# Exploring a minibinder interface with a DUF91 domain-containing protein

The target is a DUF91 domain-containing protein from Thermoprotei.

Target sequence: MLIETDRAVYVVEVKVKPRHEDMGRLLSKADVVAGHYPGLRVVPILTGVLIGADVRKYAELKGVEVYSY

Starting binder sequence: MEEIEEVVEEDDEIRIIIIVKLNGIRIPVVISASSVSYLGPLFSIILRIIEKVLKEEGISDEEIEEAKEEIERLFEKAVKKIKKKKKKKQ

All structures here are computer models, and every effect on binding is predicted from them rather than measured.

## Candidate 1

Pro28Ala in the binder's third strand and Ile49Asn in its first helix are together predicted to be harmful. Beforehand, Pro28 rests against target Leu2, and Ile49 against target Val12, Ile45 and Tyr67. The candidate cannot be placed reliably, so its contacts are unknown. Losing nonpolar surface is a plausible cause, though neither substitution can be singled out.

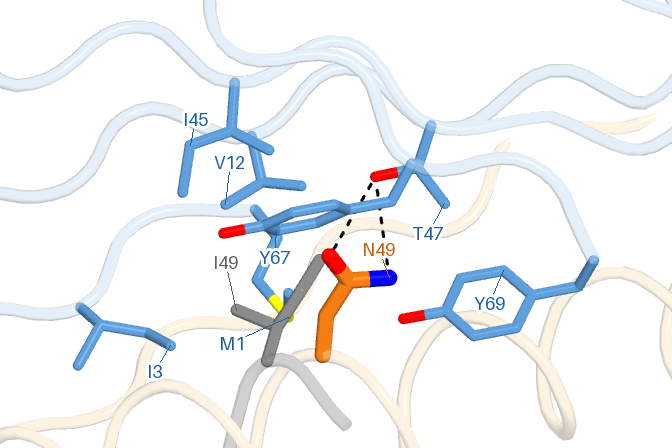
Binder Ile49Asn, with the old side chain in gray, the new in orange, and target residues including Val12, Ile45 and Tyr67 in blue. These views use one predicted model apiece and draw its polar contacts as dashes; a bond that most other predictions lack is treated as absent in the text.

## Candidate 2

Ile25Tyr in the third strand, with Ser44Arg and Lys52Arg in the first helix, is predicted to be harmless but no improvement, so none is kept. Tyr25 adds target Asp6 to its contact with Thr5, and position 44 stays against target Tyr69. Arg52 retains the salt bridge to target Glu65 and trades target Tyr67 for Tyr10, but approaches the target's similarly charged Arg41.

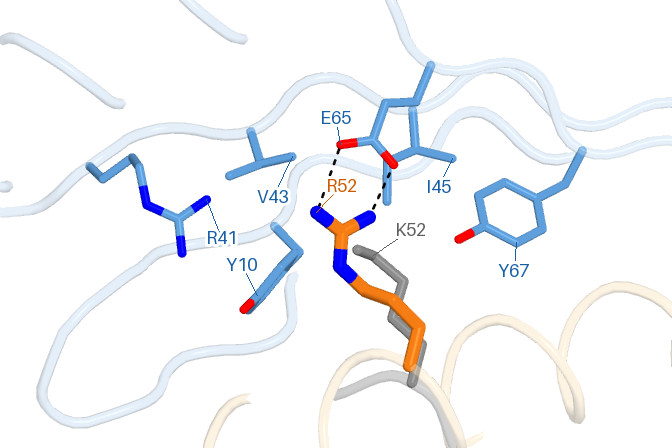
Binder Lys52Arg near target Tyr10, Arg41, Glu65 and Tyr67.

## Candidate 3

Glu62Lys reverses a charge in the second helix and leaves predicted binding about the same. Neither side chain makes lasting contact with the target, which probably explains the indifference. Glu62 stays.

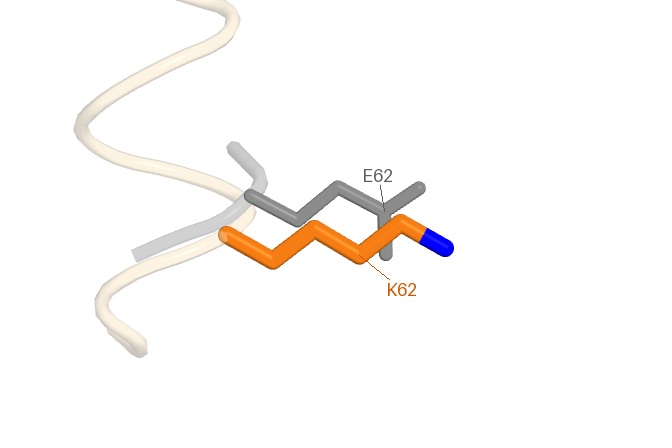
Binder Glu62Lys, with no target residue near enough to show.

## Candidate 4

Lys52Arg alone is predicted to boost binding, giving the best design so far. Lysine lies against target Tyr67 and pairs with Glu65. Arginine keeps that salt bridge, hydrogen-bonds to Tyr67 and reaches target Tyr10, while binder Glu56 gains a backbone hydrogen bond with target Arg7. Arginine's broad, hydrogen-bonding tip may more than repay its closeness to target Arg41.

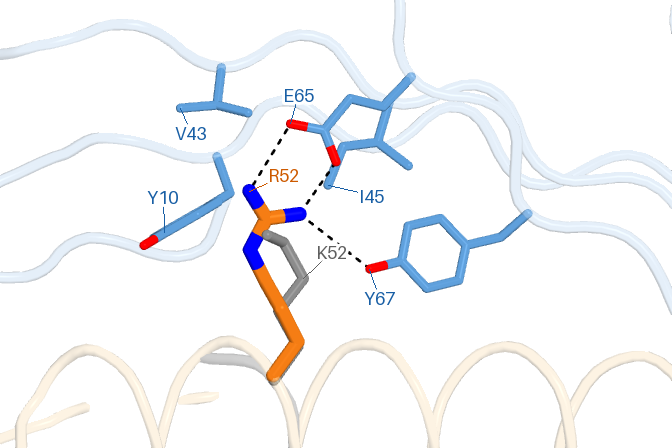
Binder Lys52Arg beside target Tyr10, Glu65 and Tyr67.

## Candidate 5

Tyr38Val and Glu56Ile in the first helix, plus Glu76Asn and Lys87Gly in the second, are predicted to be very harmful. No dependable binding arrangement emerges. Tyr38 previously meets target Val16, while positions 76 and 87 lie outside the interface. Isoleucine cannot reproduce Glu56's hydrogen bond to target Tyr10 or salt bridge to target Arg41, and glycine can loosen a helix, so either might contribute.

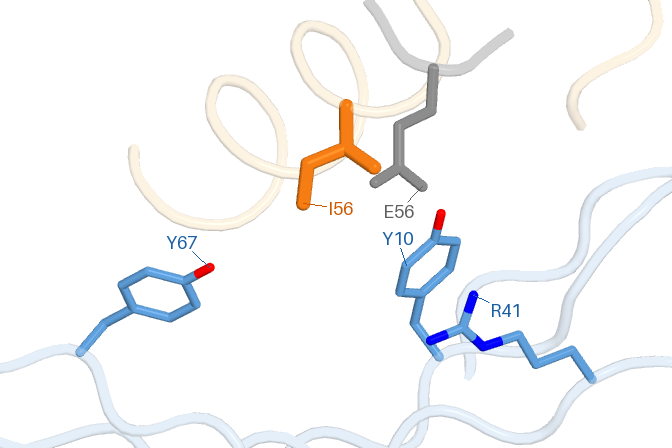
Binder Glu56Ile with target Tyr10, Arg41 and Tyr67.

## Candidate 6

Combining Pro28Asn with the first-helix substitutions Ile45Leu and Arg48Lys underperforms in silico. Unlike proline, Asn28 has a backbone NH, and it pairs with the backbone of target Leu2, as binder Arg26 now does with target Glu4. However, Leu45 gains target Val14 while losing Tyr67 and Ser68, and Lys48 lacks arginine's hydrogen bond to the Ser68 backbone. Binder Pro41 and Leu42 also leave target Val49. The helix's losses may outweigh the strand's gains.

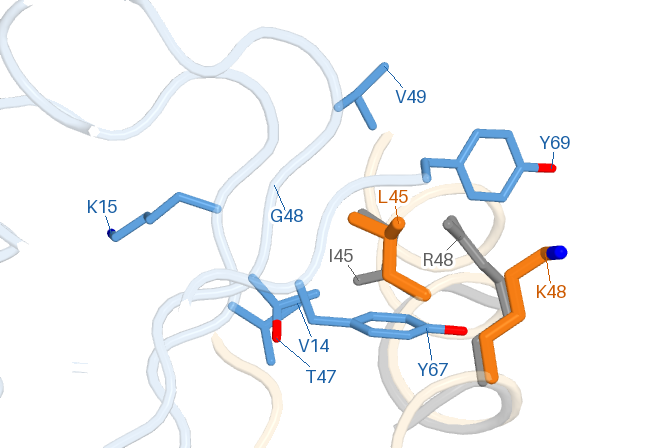
Binder Ile45Leu and Arg48Lys near target Val14, Tyr67 and Tyr69, with the old binder overlaid on the new pose.

## Candidate 7

Ile27Arg in the third strand, with Leu42Phe, Arg48Gln and Glu57Asp in the first helix, is predicted to diminish binding sharply. Position 27 exchanges nonpolar contact with target Ile3 for likely repulsion from target Arg7. The binder shifts, and position 42 moves from target Val16 and Val49 to Val14 and Tyr69. Gln48 loses the hydrogen bond to target Ser68, and the shorter Asp57 keeps its salt bridge to Arg7 but loses target Thr5.

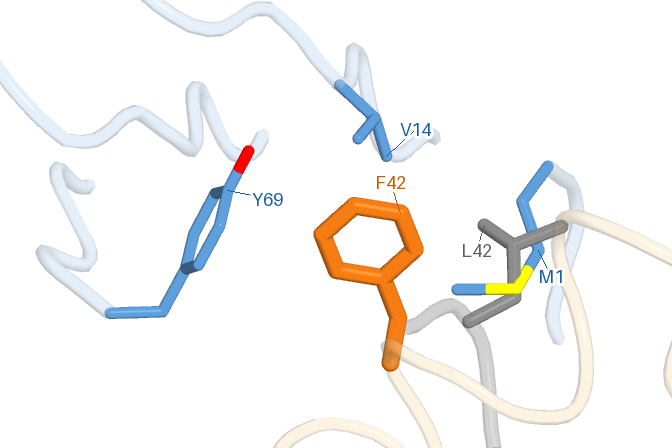
Binder Leu42Phe near target Met1, Val14 and Tyr69, with the old binder superimposed on the new pose.

## Candidate 8

Pro28Asn and Val29Met in the third strand, with Ile49Gln and Ile50Thr in the first helix, are predicted to be helpful, and all carry forward. Backbone pairing with target Leu2 and Glu4 returns, Met29 settles against target Met1, and Thr50 grazes target Met1 and Ile3.

Where Ile49 offers only nonpolar contact to target Val12, Ile45 and Tyr67, Gln49 hydrogen-bonds to target Thr47 and Tyr69. The binder shifts, and its Tyr38 and Pro41 disengage. Strand pairing and an amide matched to hydroxyl groups plausibly support the new arrangement, although their contributions are not separated.

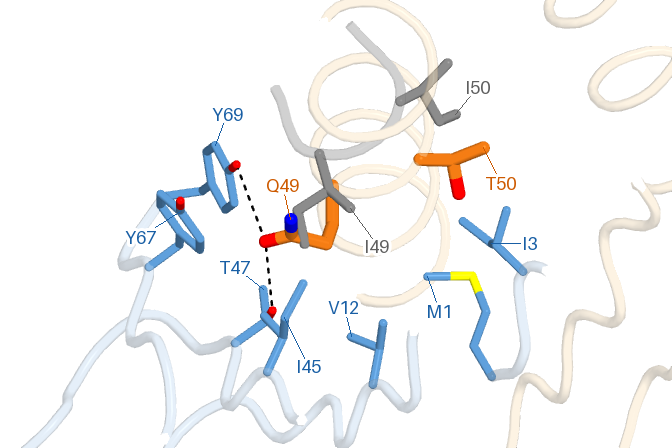
Binder Ile49Gln and Ile50Thr among target Met1, Ile3, Thr47 and Tyr69.

## Candidate 9

With Ile46Ala in the first helix and Lys88Leu in the second, this candidate outperforms the best design so far in silico and replaces it. Ala46 still meets target Met1 and Val14, while position 88 stays off the interface. Binder Leu42 gains target Val14 and Lys15, and binder Ile45 gains target Thr47. The smaller alanine may let the helix seat more closely, though Leu88 could also matter.

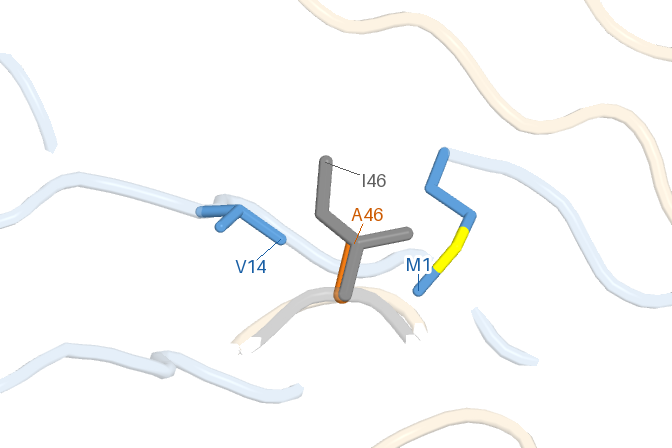
Binder Ile46Ala beside target Met1 and Val14.

## Candidate 10

Gln49Leu, Arg52Leu and Glu57Tyr, all in the first helix, are predicted to be strongly harmful. Leu49 keeps target Met1 and Val12 but cannot hydrogen-bond to target Thr47 or Tyr69, and Leu52 likewise loses arginine's bond to Tyr69. Tyr57 hydrogen-bonds to target Thr5 and Tyr10 but forfeits the salt bridge to Arg7. The missing polar partnerships are a likely cause.

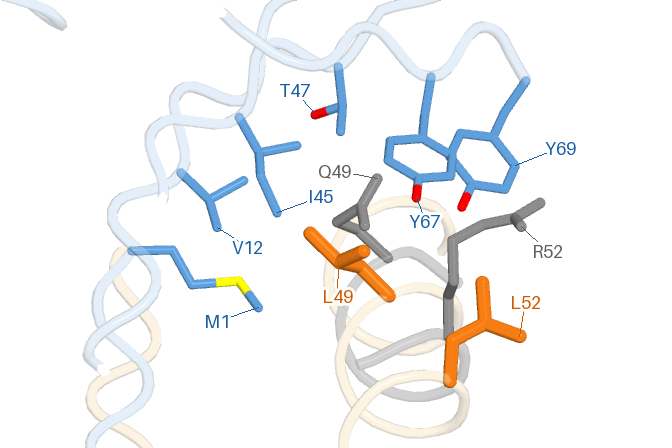
Binder Gln49Leu and Arg52Leu near target Thr47, Tyr67 and Tyr69.

## Candidate 11

Asn28Gly, Ile45Glu and Gln49Lys together underperform badly in silico. The modelled placement is too uncertain to interpret, leaving only the old contacts as clues. Binder Ile45 occupies a largely nonpolar patch around target Val14, Val16 and Val49, probably a poor home for a charge. Lysine cannot accept hydrogen bonds as glutamine's amide can, and glycine may make the pairing strand too flexible.

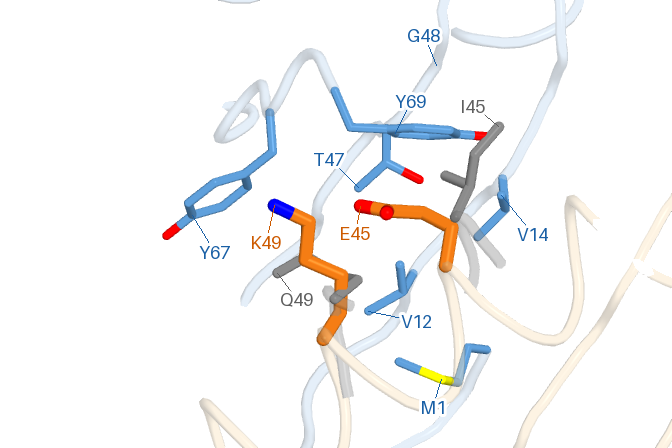
Binder Gln49Lys and Ile45Glu with target Val12, Val14, Thr47 and Tyr69.

## Candidate 12

Arg26Asn and Met29Arg in the third strand, with Ala46Asp and Arg52Phe in the first helix, are predicted to diminish binding greatly. No trustworthy complex results. Chemically, Asn26 cannot keep the salt bridge to target Glu4, nor Phe52 the hydrogen bond to target Tyr69. Arg29 and Asp46 also put charges where nonpolar side chains meet target Met1, which may add to the damage.

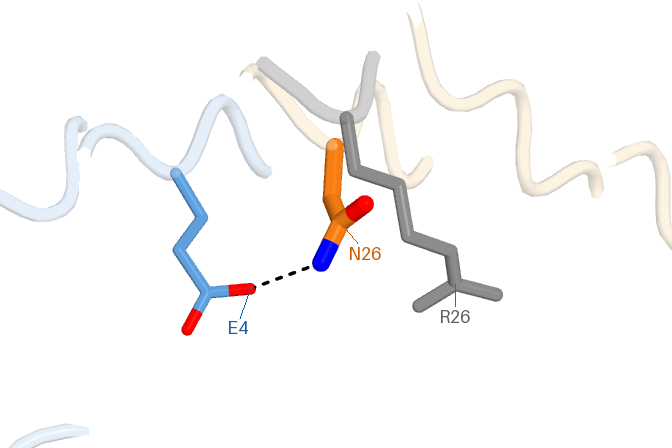
Binder Arg26Asn beside target Glu4.

## Candidate 13

The first-helix set Arg48Lys, Gln49Val and Glu56Asp is predicted to be harmful. Lys48 stays against target Tyr69, and Asp56 gives up only glancing contacts. Val49 retains target Met1, Val12 and Tyr67 but loses the hydrogen bonds to Thr47 and Tyr69, making it the likeliest cause. Binder Arg52 also loses its bond to Tyr69.

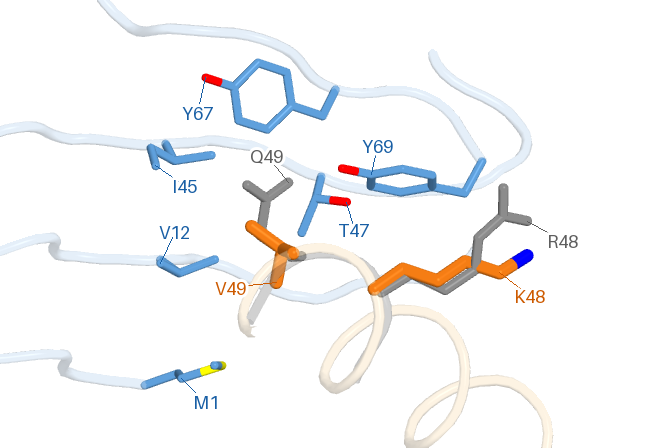
Binder Gln49Val and Arg48Lys near target Thr47, Tyr67 and Tyr69.

## Candidate 14

Val30Pro in the third strand, with Pro41Ile and Ile45Leu in the first helix, is predicted to boost binding, and all are kept. Pro30 meets target Met1 more fully than valine does, and Ile41 newly brushes target Val16. Leu45 stays on the target's valine patch, trading target Thr47 for Tyr69. Removing a helical proline may also help. Ile45Leu appears in candidate 6 too, a reminder that a group's outcome is no verdict on each member.

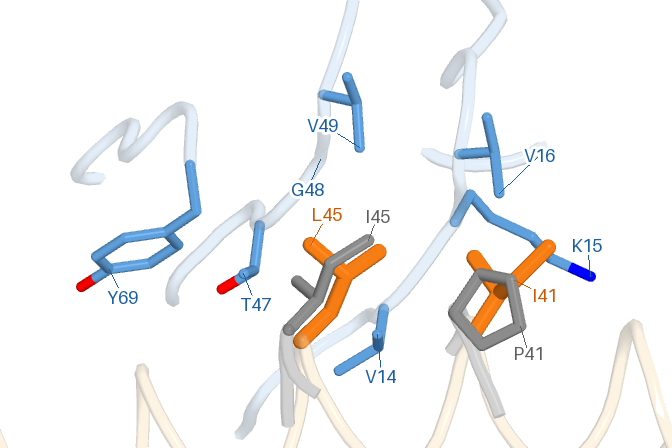
Binder Ile45Leu and Pro41Ile near target Val14, Val16, Val49 and Tyr69.

## Candidate 15

On its own, Arg48Lys is predicted to be harmless, without enough benefit to be kept. Both long, positive side chains lie against target Tyr69. This suggests that the loss in candidate 13 comes from its other substitutions.

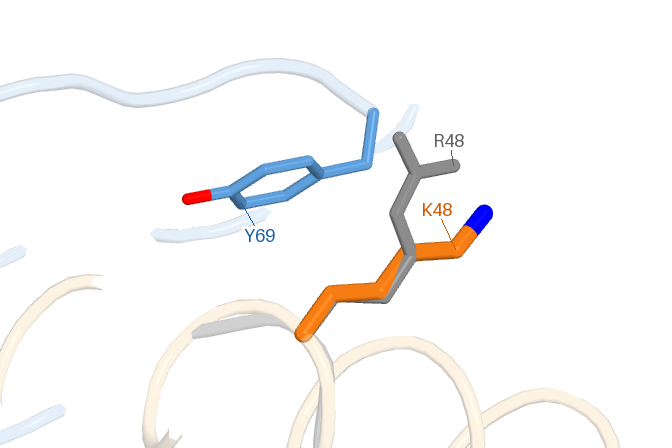
Binder Arg48Lys beside target Tyr69.

## Candidate 16

Pairing Gln49Phe with Glu57Asp underperforms severely in silico. The binder adopts a different pose, with Phe49 against target Ile3, Tyr10, Val12 and Ile45, and without the hydrogen bonds to target Thr47 and Tyr69. Asp57 still pairs with target Arg7 but no longer reaches Thr5 or Tyr10. Added nonpolar bulk apparently cannot make up for these losses.

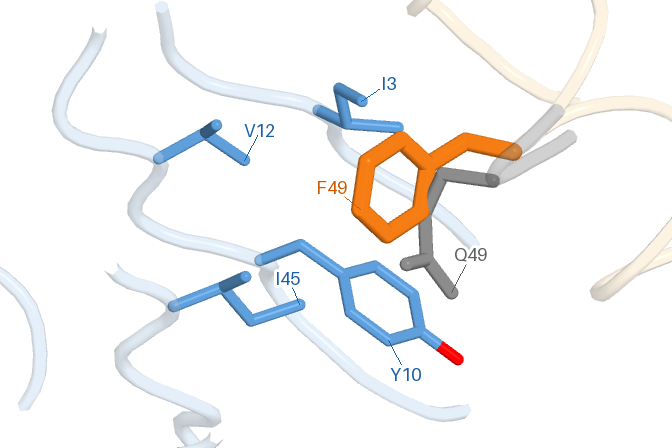
Binder Gln49Phe among target Ile3, Tyr10, Val12 and Ile45, with the old binder overlaid on the new pose.

## Candidate 17

Val79Ile in the second helix is predicted to be neutral and is not adopted. Neither residue engages the target steadily, so the extra carbon probably has little to offer the interface.

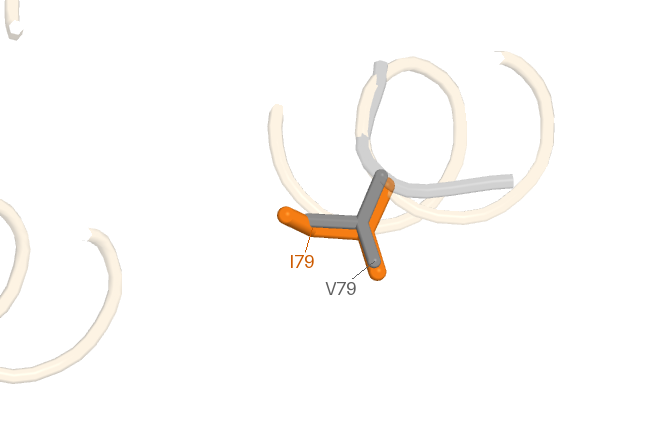
Binder Val79Ile, with no target residue close enough to draw.

## Candidate 18

Glu3Ser in the first strand, Ile14Phe in the second strand and Tyr38Val in the first helix are predicted to be helpful, and join the best design so far. None of these positions has a persistent target contact before or after, so the contacts do not explain the gain. Unlike in candidate 5, Tyr38 is already away from target Val16 when it is replaced.

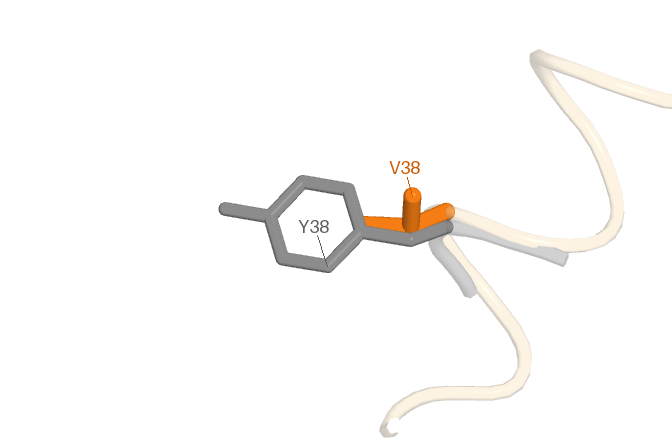
Binder Tyr38Val, with no target residue near enough to include.

## Candidate 19

Ile25Val in the third strand makes little predicted difference, and Ile25 remains. Both side chains rest against target Thr5, so the shorter one seems sufficient.

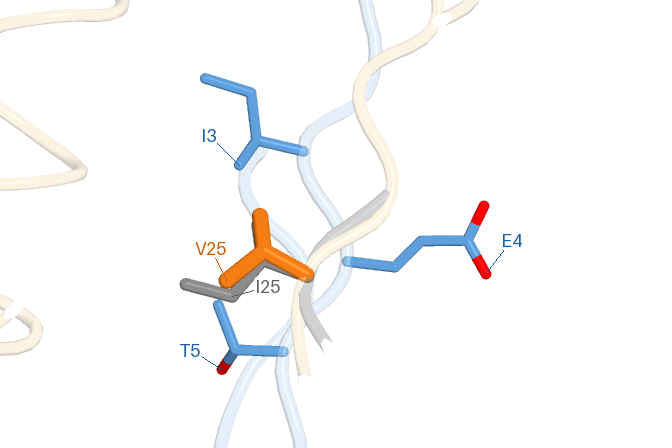
Binder Ile25Val beside target Ile3, Glu4 and Thr5.

## The resulting design

Candidate 18 is the best overall, far outperforming the starting binder in silico, with a confidently modelled interface. It accumulates the substitutions of candidates 4, 8, 9, 14 and 18.

Final binder sequence: MESIEEVVEEDDEFRIIIIVKLNGIRINMPISASSVSVLGILFSLALRQTERVLKEEGISDEEIEEAKEEIERLFEKAVKKIKKKKKLKQ

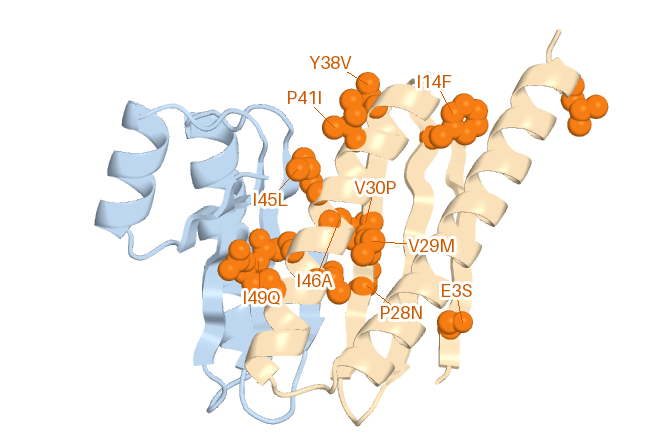
The whole final complex, with the target in pale blue, the binder in pale orange and side chains that differ from the start as orange spheres.

## What this target wants from a binder

The predictions favor a strand and a helix working together. On the strand, binder Arg26 and Asn28 pair backbone to backbone with target Glu4 and Leu2, and Arg26 adds a salt bridge to Glu4. Nonpolar side chains at binder positions 27, 29 and 30 cover target Ile3 and Met1.

On the helix, they favor glutamine at 49, hydrogen-bonding to target Thr47 and Tyr69, supported by arginine at 52. Leucines at 42 and 45 cover the area around target Val14, with a small residue at 46 and either arginine or lysine at 48. Binder Thr50 and Val53 meet target Ile3, and glutamate at 57 has the reach and charge for target Thr5, Arg7 and Tyr10.

The predictions disfavor replacing binder Gln49 once its hydrogen bonds form, shortening Glu57, making position 52 nonpolar, or placing charges at 27, 29, 45 and 46. These cautions all come from combined substitutions, so each remains an inference about the individual position.